The starting design is a nanobody that sits against a bacterial RiboL-PSP-HEPN domain-containing protein, with CDR3 on a helical surface and CDR2 and the framework along neighbouring loops. All structures and binding effects described here are computed rather than measured.

Target sequence: MNLENFQAQLETEREWRESEIRFLDNNQRALSNDNDRKLMRRAILCLIYAHIEGFVQFAFSLYVDEINKENLVCSDVKPAIAAAALHKEFNALRNIDMRSKLLKNSSSDDKYLRRFSRDIEFVENIGGFYSHPISIPESFIDTNNNVGKEVLEKLLFQVGLEYEDLKSIYSPLTRLLNVRNDIAHGKRKAGIEDKEYQIFLDCSRNIISSISGRLTTAYGSKEFLKIPSSKISAY

Starting nanobody, numbered sequentially rather than by an antibody scheme: EVQLVESGGGLVQPGGSLTLSCAASGFTISTFLLAWYRQAPGKKRELVAYITSDGSTNYMKSVKGRFTISRDNAKNSVYLQMNSLRAEDTAVYYCAAWFLPRFLAYWGQGTLVTVSS

Co-folded model of the target and the binder:
């Protein structure tokens, strides 16, 4: 896929989500009763969060899917991308139910020996995996139904991207998530005031725009590729 | 003893076709990811194509539409059909077999493909 198609898929995803929010926003603004408006904003806020989560899941999944189409090997990419491609295998190293061939004949239940024997197998084969194809599993991207500061930073880190540029949106996002959770758990029955509601509308636009721009730039500049390191990086 | 043995390399004219074969012995390929790599003189080894154990395939851009990777688990073999060959396809071709749950990698010795008029 070329960069224009990547951008177009992100834009198509953004457009239908924003259109749905705009439709509901227009309808709450048309209500004459202030308490009815406040009550409707509770529902719209939950939808605003759902669209943030859905867009984030889509955008990161698209980025990973496009990396998989590049026919790269582990030595071609940043360590985070290679680790993502080996995600299931690293999880399998931690799974004591998968016995090493080195312990095949043993009756031992020793969990330490099972883990250590898997470490030995890894060390025996470590040099070979640099040539392994990049095929990041579909399940690697997971928003955990809780897209806040921590989850966004986790997702960016998992695909080898810096996240310092997003600090300005985290405070509104943290508040949005907390209010949505309070509504969902019945801890907040009060309506949403217009000023606070507008902050959350702006937050959703800002997050979706920032993530779309970040991933478009990362794909266009091939940020998943290994950057030639210099001795200066030791600082 | 684990072995992968490539065959089918040779000299071919531009626009021609070749089929590379890789026969595995000492292990069964059915659960392995199988791949073809190539290395031209003075160049880095590059991934050409791979096929997963469930049959999904991927190709480098310059060969997509011209090359086809396939597997035959009954014959314990993997193949690379190369059509519309170009001079830049000249390289030593290696097959490899990967079993990631145990970080196993097996490599063949390579077969030379020369595309020259």
């Amino acid at each position: 896929m070329n960069l224009e198609n990547f951008q177009a898929q992100l834009e198509t995803e953004r457009e239908w989500r924003e259109s749905e929010i705009r439709f509901l926003d227009n309808n709450q603004r048309a209500l004459s009763n202030d308490n009815d408006r406040k009550l409707m904003r509770r529902a719209i806020l939950c939808l605003i969060y759902a669209h943030i989560e859905g867009f984030v899941q889509f955008a990161f999944s698209l980025y990973v899917d496009e990396i998989n189409k590049e026919n790269l090997v582990c030595s071609d990419v940043k360590p985070a991308i290679a680790a993502a491609a080996l995600h299931k295998e690293f999880n399998a190293l931690r799974n004591i139910d998968m016995r090493s061939k080195l312990l095949k004949n043993s009756s031992s239940d020793d969990k330490y020996l099972r883990r250590f024997s898997r470490d030995i197998e890894f060390v025996e084969n470590i040099g070979g995996f640099y040539s392994h194809p990049i095929s990041i599993p579909e399940s690697f991207i997971d928003t955990n139904n809780n897209v806040g500061k921590e989850v966004l930073e986790k997702l960016l880190f998992q695909v080898g991207l810096e996240y310092e540029d997003l600090k300005s949106i985290y405070s509104p996002l943290t508040r949005l998530l907390n209010v949505r959770n309070d509504i969902a758990h019945g801890k907040r029955k009060a309506g949403i005031e217009d000023k606070e509601y507008q902050i959350f509308l702006d937050c959703s636009r800002n997050i979706i725009s920032s993530i779309s721009g970040r991933l478009t730039t990362a794909y266009g500049s091939k940020e998943f590729l290994k950057i030639p390191s210099s001795k200066i990086s030791a600082y | 003893e684990v072995q992968l043995v490539e065959s089918g390399g040779g000299l071919v004219q531009p626009g021609g076709s070749l089929t590379l074969s890789c026969a595995a012995s000492g292990f069964t390929i059915s659960t392995f990811l199988l791949a073809w790599y190539r290395q031209a003189p003075g160049k880095k080894r590059e991934l050409v194509a791979y096929i997963t154990s469930d049959g999904s395939t991927n190709y480098m851009k310059s060969v997509k539409g011209r090359f086809t990777i396939s597997r035959d688990n009954a014959k314990n073999s993997v193949y690379l059909q190369m059509n519309s060959l170009r001079a830049e396809d000249t390289a030593v071709y290696y097959c490899a077999a990967w079993f990631l749950p145990r970080f196993l990698a097996y490599w063949g010795q390579g077969t030379l493909v020369t595309v020259s008029s």

In CDR3, Trp98 lies across target Gly128, Phe129, Ser131, His132 and Pro133, while Phe103 meets target Glu89, Phe90, Leu93, Phe122 and Asn125. Binder Arg102 forms a salt bridge with target Glu121. The binder's Leu33, Leu47 and Tyr50 gather around target Pro133, and its Tyr37 and Trp107 meet target Ser131. All mutations are in the binder.

Tyr50Leu/Trp98Tyr/Leu104Asp is predicted to be damaging relative to the starting design. The variant cannot be placed reliably, so its contacts are unknown. It shrinks two aromatic side chains that rest on target Pro133 and puts a charge where leucine grazes target Asn125, and any of these changes could contribute.

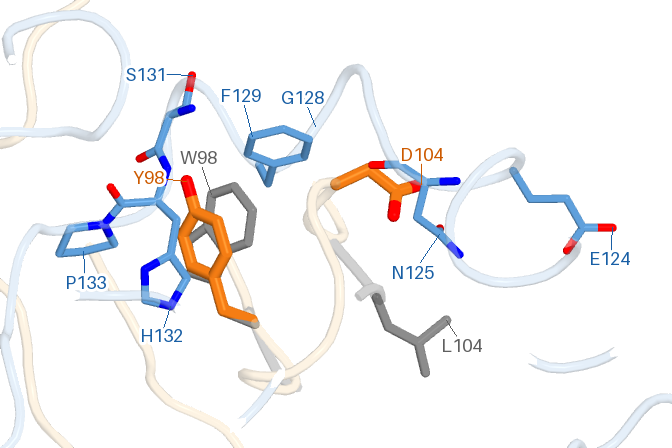
Trp98Tyr and Leu104Asp overlaid on the earlier pose near target Asn125, Phe129 and Pro133, with old side chains gray, new ones orange and target residues blue. Here and below, any dashes link polar atoms that lie close in one sampled model; some don't hold up in repeat predictions, and the text doesn't count them.

Tyr50Arg/Trp98Phe/Phe103Leu is predicted to be strongly damaging, again with no dependable binding geometry. Smaller side chains at 98 and 103 may underfill their sites, while arginine brings a charge to a position that faces the nonpolar ring of target Pro133.

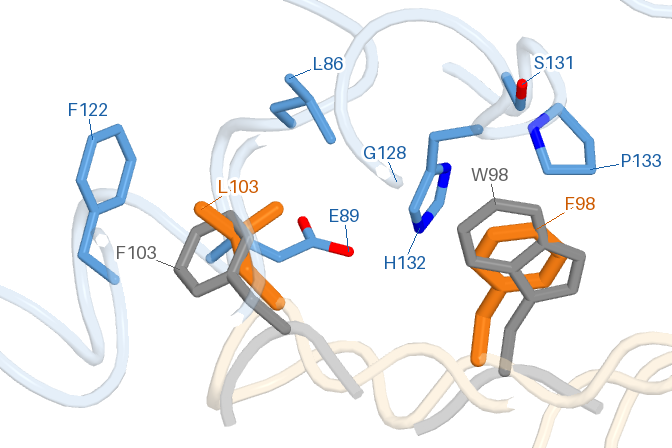
Phe103Leu and Trp98Phe with target Glu89, Phe122, His132 and Pro133.

Leu100Thr is predicted to be advantageous, and this variant becomes the current lead. Leucine touches target Leu86, Glu89 and His132, whereas threonine rests against target Lys88. A small polar side chain may suit this charged edge better. The gain comes despite the loss of a hydrogen bond from the backbone of binder Pro101 to target Arg118, so the contacts explain it only partly.

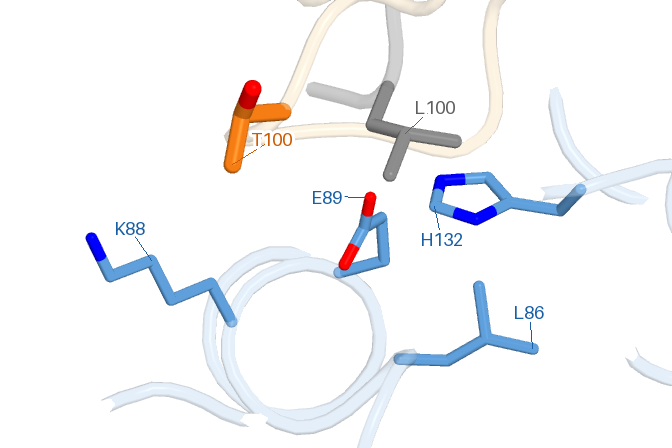
Leu100Thr among target Leu86, Lys88, Glu89 and His132.

For Gly26Arg/Phe103Pro/Ala105Arg, the predicted effect is strongly damaging, and the binder's placement becomes uncertain. In the current lead, Gly26 makes no lasting contact and Ala105 only brushes the target, but Phe103 nestles among target Phe90, Leu93, Phe122 and Phe129. Proline removes that aromatic ring and constrains the backbone, a plausible cause, although the arginines may also matter.

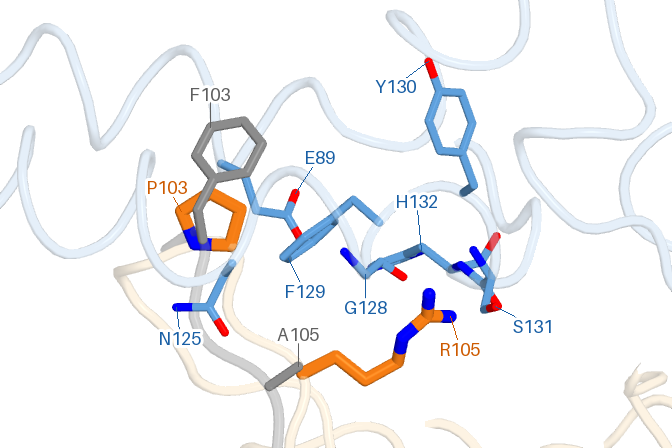
Phe103Pro and Ala105Arg overlaid on the earlier pose near target Glu89, Asn125 and Phe129.

Phe99Glu/Arg102Tyr/Phe103Lys is also predicted to be severely damaging. Glu99 gains a salt bridge to target Lys101, and Tyr102 lies against target Met98, Arg118 and Glu121. Lys103, however, gives up the hydrophobic pocket and merely skims target Asn125. Burying a charge is costly, and the new surface contacts apparently cannot make up for the vacated site.

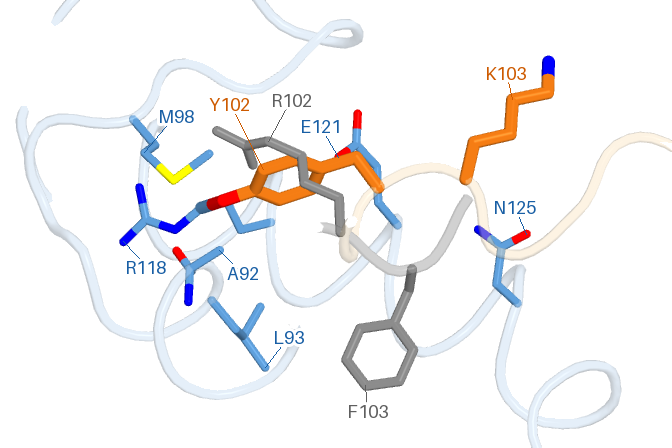
Arg102Tyr and Phe103Lys near target Leu93, Met98, Arg118 and Glu121, with the old binder overlaid on the new pose.

Leu104Ser is predicted to be tolerated, with essentially no change, and is not carried forward. Where leucine only grazes target Asn125 and Phe129, serine sits against that asparagine and hydrogen-bonds to it. Binder Phe103 gains contact with target Leu86 but loses its own backbone hydrogen bond to the same asparagine, so the changes may cancel.

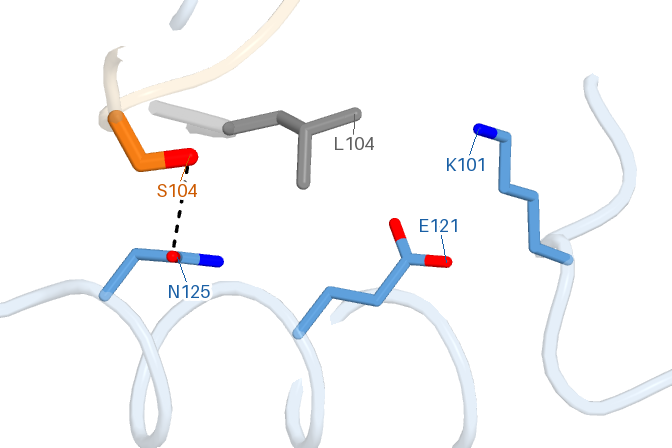
Leu104Ser with target Lys101, Glu121 and Asn125.

The combination Tyr59Ser/Trp98Val/Ala105Arg is predicted to be strongly damaging. Position 59 stays marginal, while Val98 keeps only target His132 from the broad patch that tryptophan covers. Arg105 adds hydrogen bonds to target Asn125 and Gly128, but binder Phe103 loses target Phe129. The lost packing probably outweighs the added polar contacts.

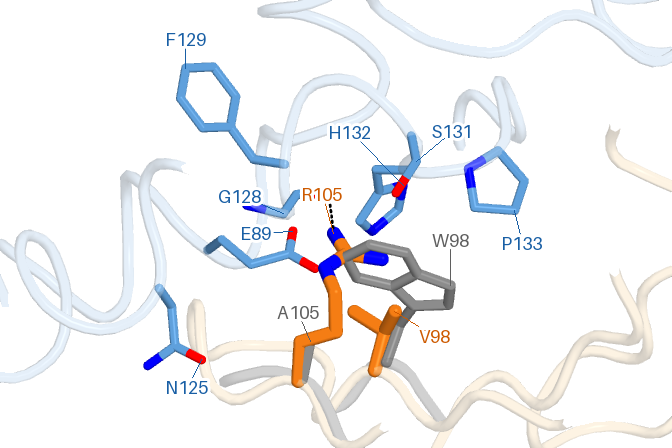
Trp98Val and Ala105Arg beside target Asn125, Gly128, Phe129 and His132.

Tyr59Phe is predicted to be tolerated but neutral, leaving the current lead in place. Either ring makes only glancing contact with target Asn71, which suggests that the tyrosine hydroxyl contributes little.

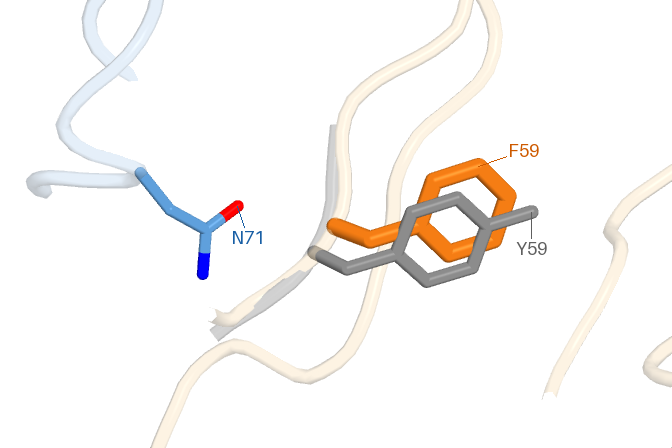
Tyr59Phe next to target Asn71.

Gly26Ser/Arg102Asp/Leu104Asn is likewise predicted to be tolerated without benefit, and is not retained. Positions 26 and 104 remain peripheral. Arg102 in the current lead contacts target Met98, Arg99 and Ser100 but lies near the positive target Arg118. Aspartate instead pairs with target Lys101 while approaching the negative target Glu121, so either charge seems to be a compromise on this mixed surface. Binder Trp98 also loses target Phe129, and binder Phe103 its backbone hydrogen bond, suggesting that neither contact is indispensable.

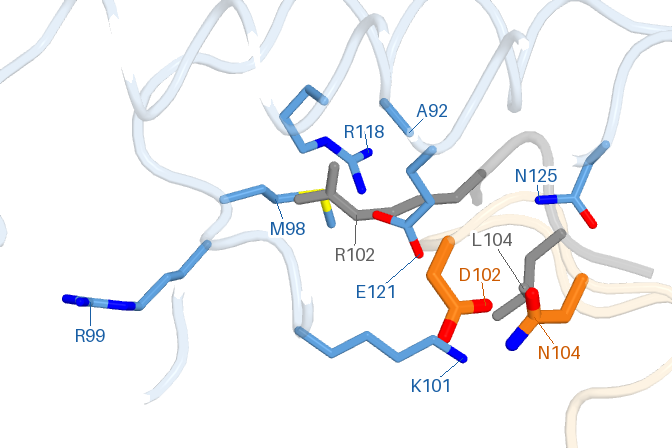
Arg102Asp and Leu104Asn among target Lys101, Arg118, Glu121 and Asn125.

On its own, Trp98Leu is predicted to be severely damaging, and no reliable complex emerges. Here the effect belongs to a single position. Leucine remains hydrophobic but probably cannot span the target stretch from Gly128 to Pro133 as the broad, flat indole does.

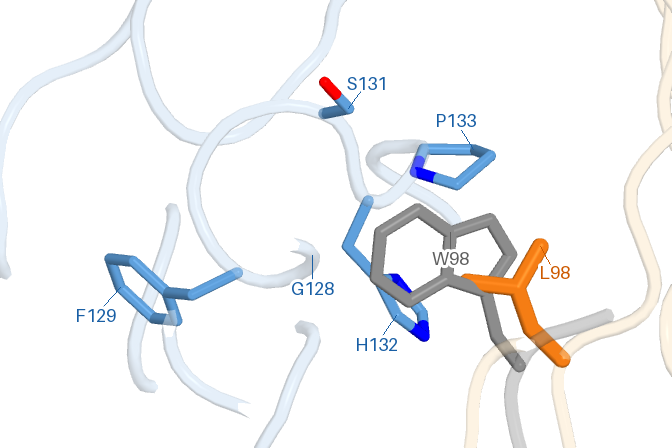
Trp98Leu against target Gly128, Phe129, Ser131, His132 and Pro133.

With Thr100His/Arg102Asn/Phe103Val, the predicted result is strongly damaging. His100 adds target Glu89 to the existing contact with target Lys88, and Asn102 hydrogen-bonds to target Glu121. Val103 retains only target Glu89, losing all the hydrophobic partners of phenylalanine. Its short reach is the likeliest explanation, though the mutations are not separated.

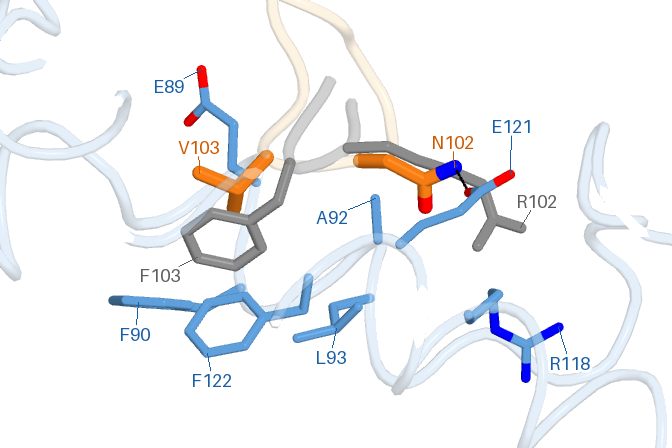
Phe103Val and Arg102Asn with target Glu89, Phe90, Leu93, Glu121 and Phe122.

Trp98Phe/Thr100Leu/Ala105Val is predicted to be highly damaging. Phe98 holds target Ser131, His132 and Pro133 but no longer reaches target Gly128 or Phe129. Leu100 undoes the earlier favourable mutation and only brushes target Lys88 and Glu89. Both may contribute, and the new contacts of Val105 with target Asn125 and Gly128 do not rescue the variant.

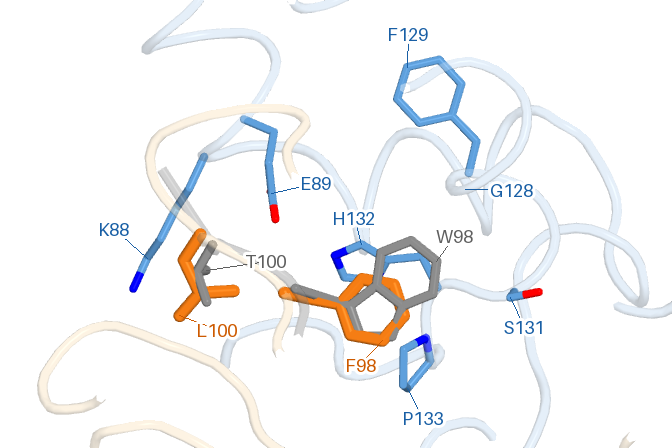
Trp98Phe and Thr100Leu near target Lys88, Glu89, Gly128, Phe129 and His132.

Gly26Leu/Tyr59Asn/Phe103Ala is predicted to be strongly damaging and leaves the binding mode unresolved. Positions 26 and 59 have little contact with the target and accept other substitutions. Suspicion therefore falls on Ala103, whose methyl group could fill little of the pocket around target Phe90 and Phe122.

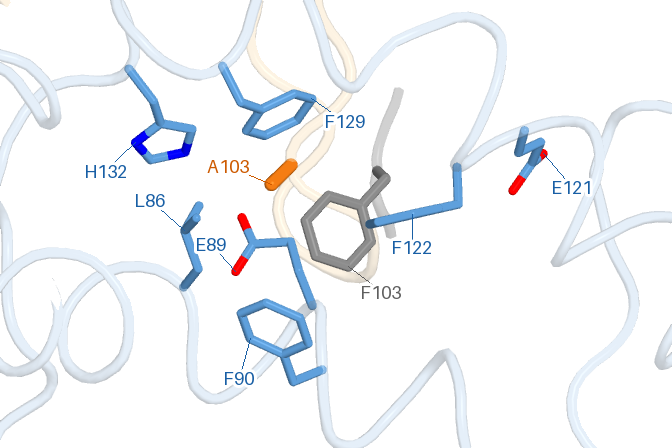
Phe103Ala overlaid on the earlier pose among target Glu89, Phe90, Phe122 and Phe129.

For Ala35Arg/Phe99Pro/Phe103Tyr, the prediction is again severely damaging, without a trustworthy placement. Tyrosine keeps the ring at 103 but would bring a hydroxyl into largely nonpolar surroundings. Proline could equally distort CDR3, or arginine crowd target Pro133, so the cause remains open.

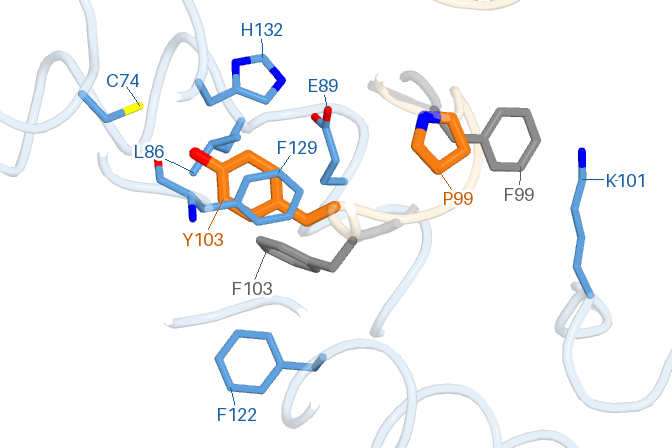
Phe103Tyr and Phe99Pro overlaid on the earlier pose near target Leu86, Glu89, Phe122 and Phe129.

Tyr50Trp/Phe99Asn/Pro101Phe is predicted to be advantageous and becomes the current lead. Trp50 still lies on target Pro133 and Ser135, though without tyrosine's hydrogen bonds to the backbone of target Asn68 and Ile134. Positions 99 and 101 touch the target only lightly, before and after. Binder Asn58 shifts its hydrogen bond from target Asn68 to target Asn71, and binder Thr100 loses target Lys88. The larger ring may cover the target proline better, but the contacts do not clearly explain the gain, and no single mutation can be credited.

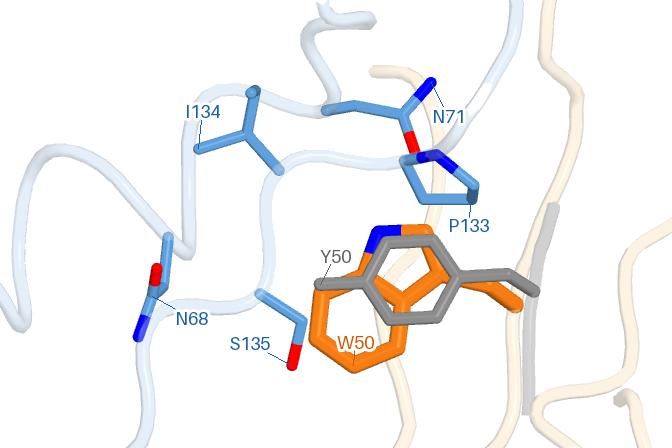
Tyr50Trp with target Asn68, Asn71, Pro133, Ile134 and Ser135.

The best design overall thus carries Tyr50Trp/Phe99Asn/Leu100Thr/Pro101Phe. Its predicted binding is far better than that of the starting design, with moderate confidence in the modelled interface.

Final sequence: EVQLVESGGGLVQPGGSLTLSCAASGFTISTFLLAWYRQAPGKKRELVAWITSDGSTNYMKSVKGRFTISRDNAKNSVYLQMNSLRAEDTAVYYCAAWNTFRFLAYWGQGTLVTVSS

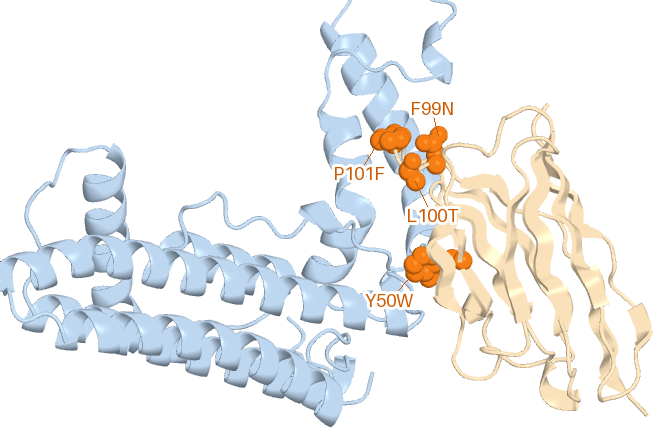
The final complex, with the target pale blue, the binder pale orange and side chains that differ from the start as orange spheres.

Against this target, the predictions favour a binder built around two aromatic residues in CDR3. Position 98 calls for tryptophan across the target surface from Gly128 to Pro133, and every variant with a smaller residue there fares worse. Position 103 appears to need phenylalanine among target Phe90, Leu93, Phe122, Ile126 and Phe129. Variants with aliphatic residues, proline, lysine or tyrosine there all fare much worse, although each carries other mutations too.

Around these anchors, binder Leu33, Leu47 and an aromatic residue at 50 cover target Pro133, while binder Tyr37, Arg45 and Trp107 engage target Ser131. The predictions prefer threonine to leucine at binder position 100, favour Trp50, Asn99 and Phe101 as a set, and allow some latitude at 26, 59, 102 and 104. They chiefly disfavour shrinking either anchor or making it polar, even when new hydrogen bonds or salt bridges form nearby.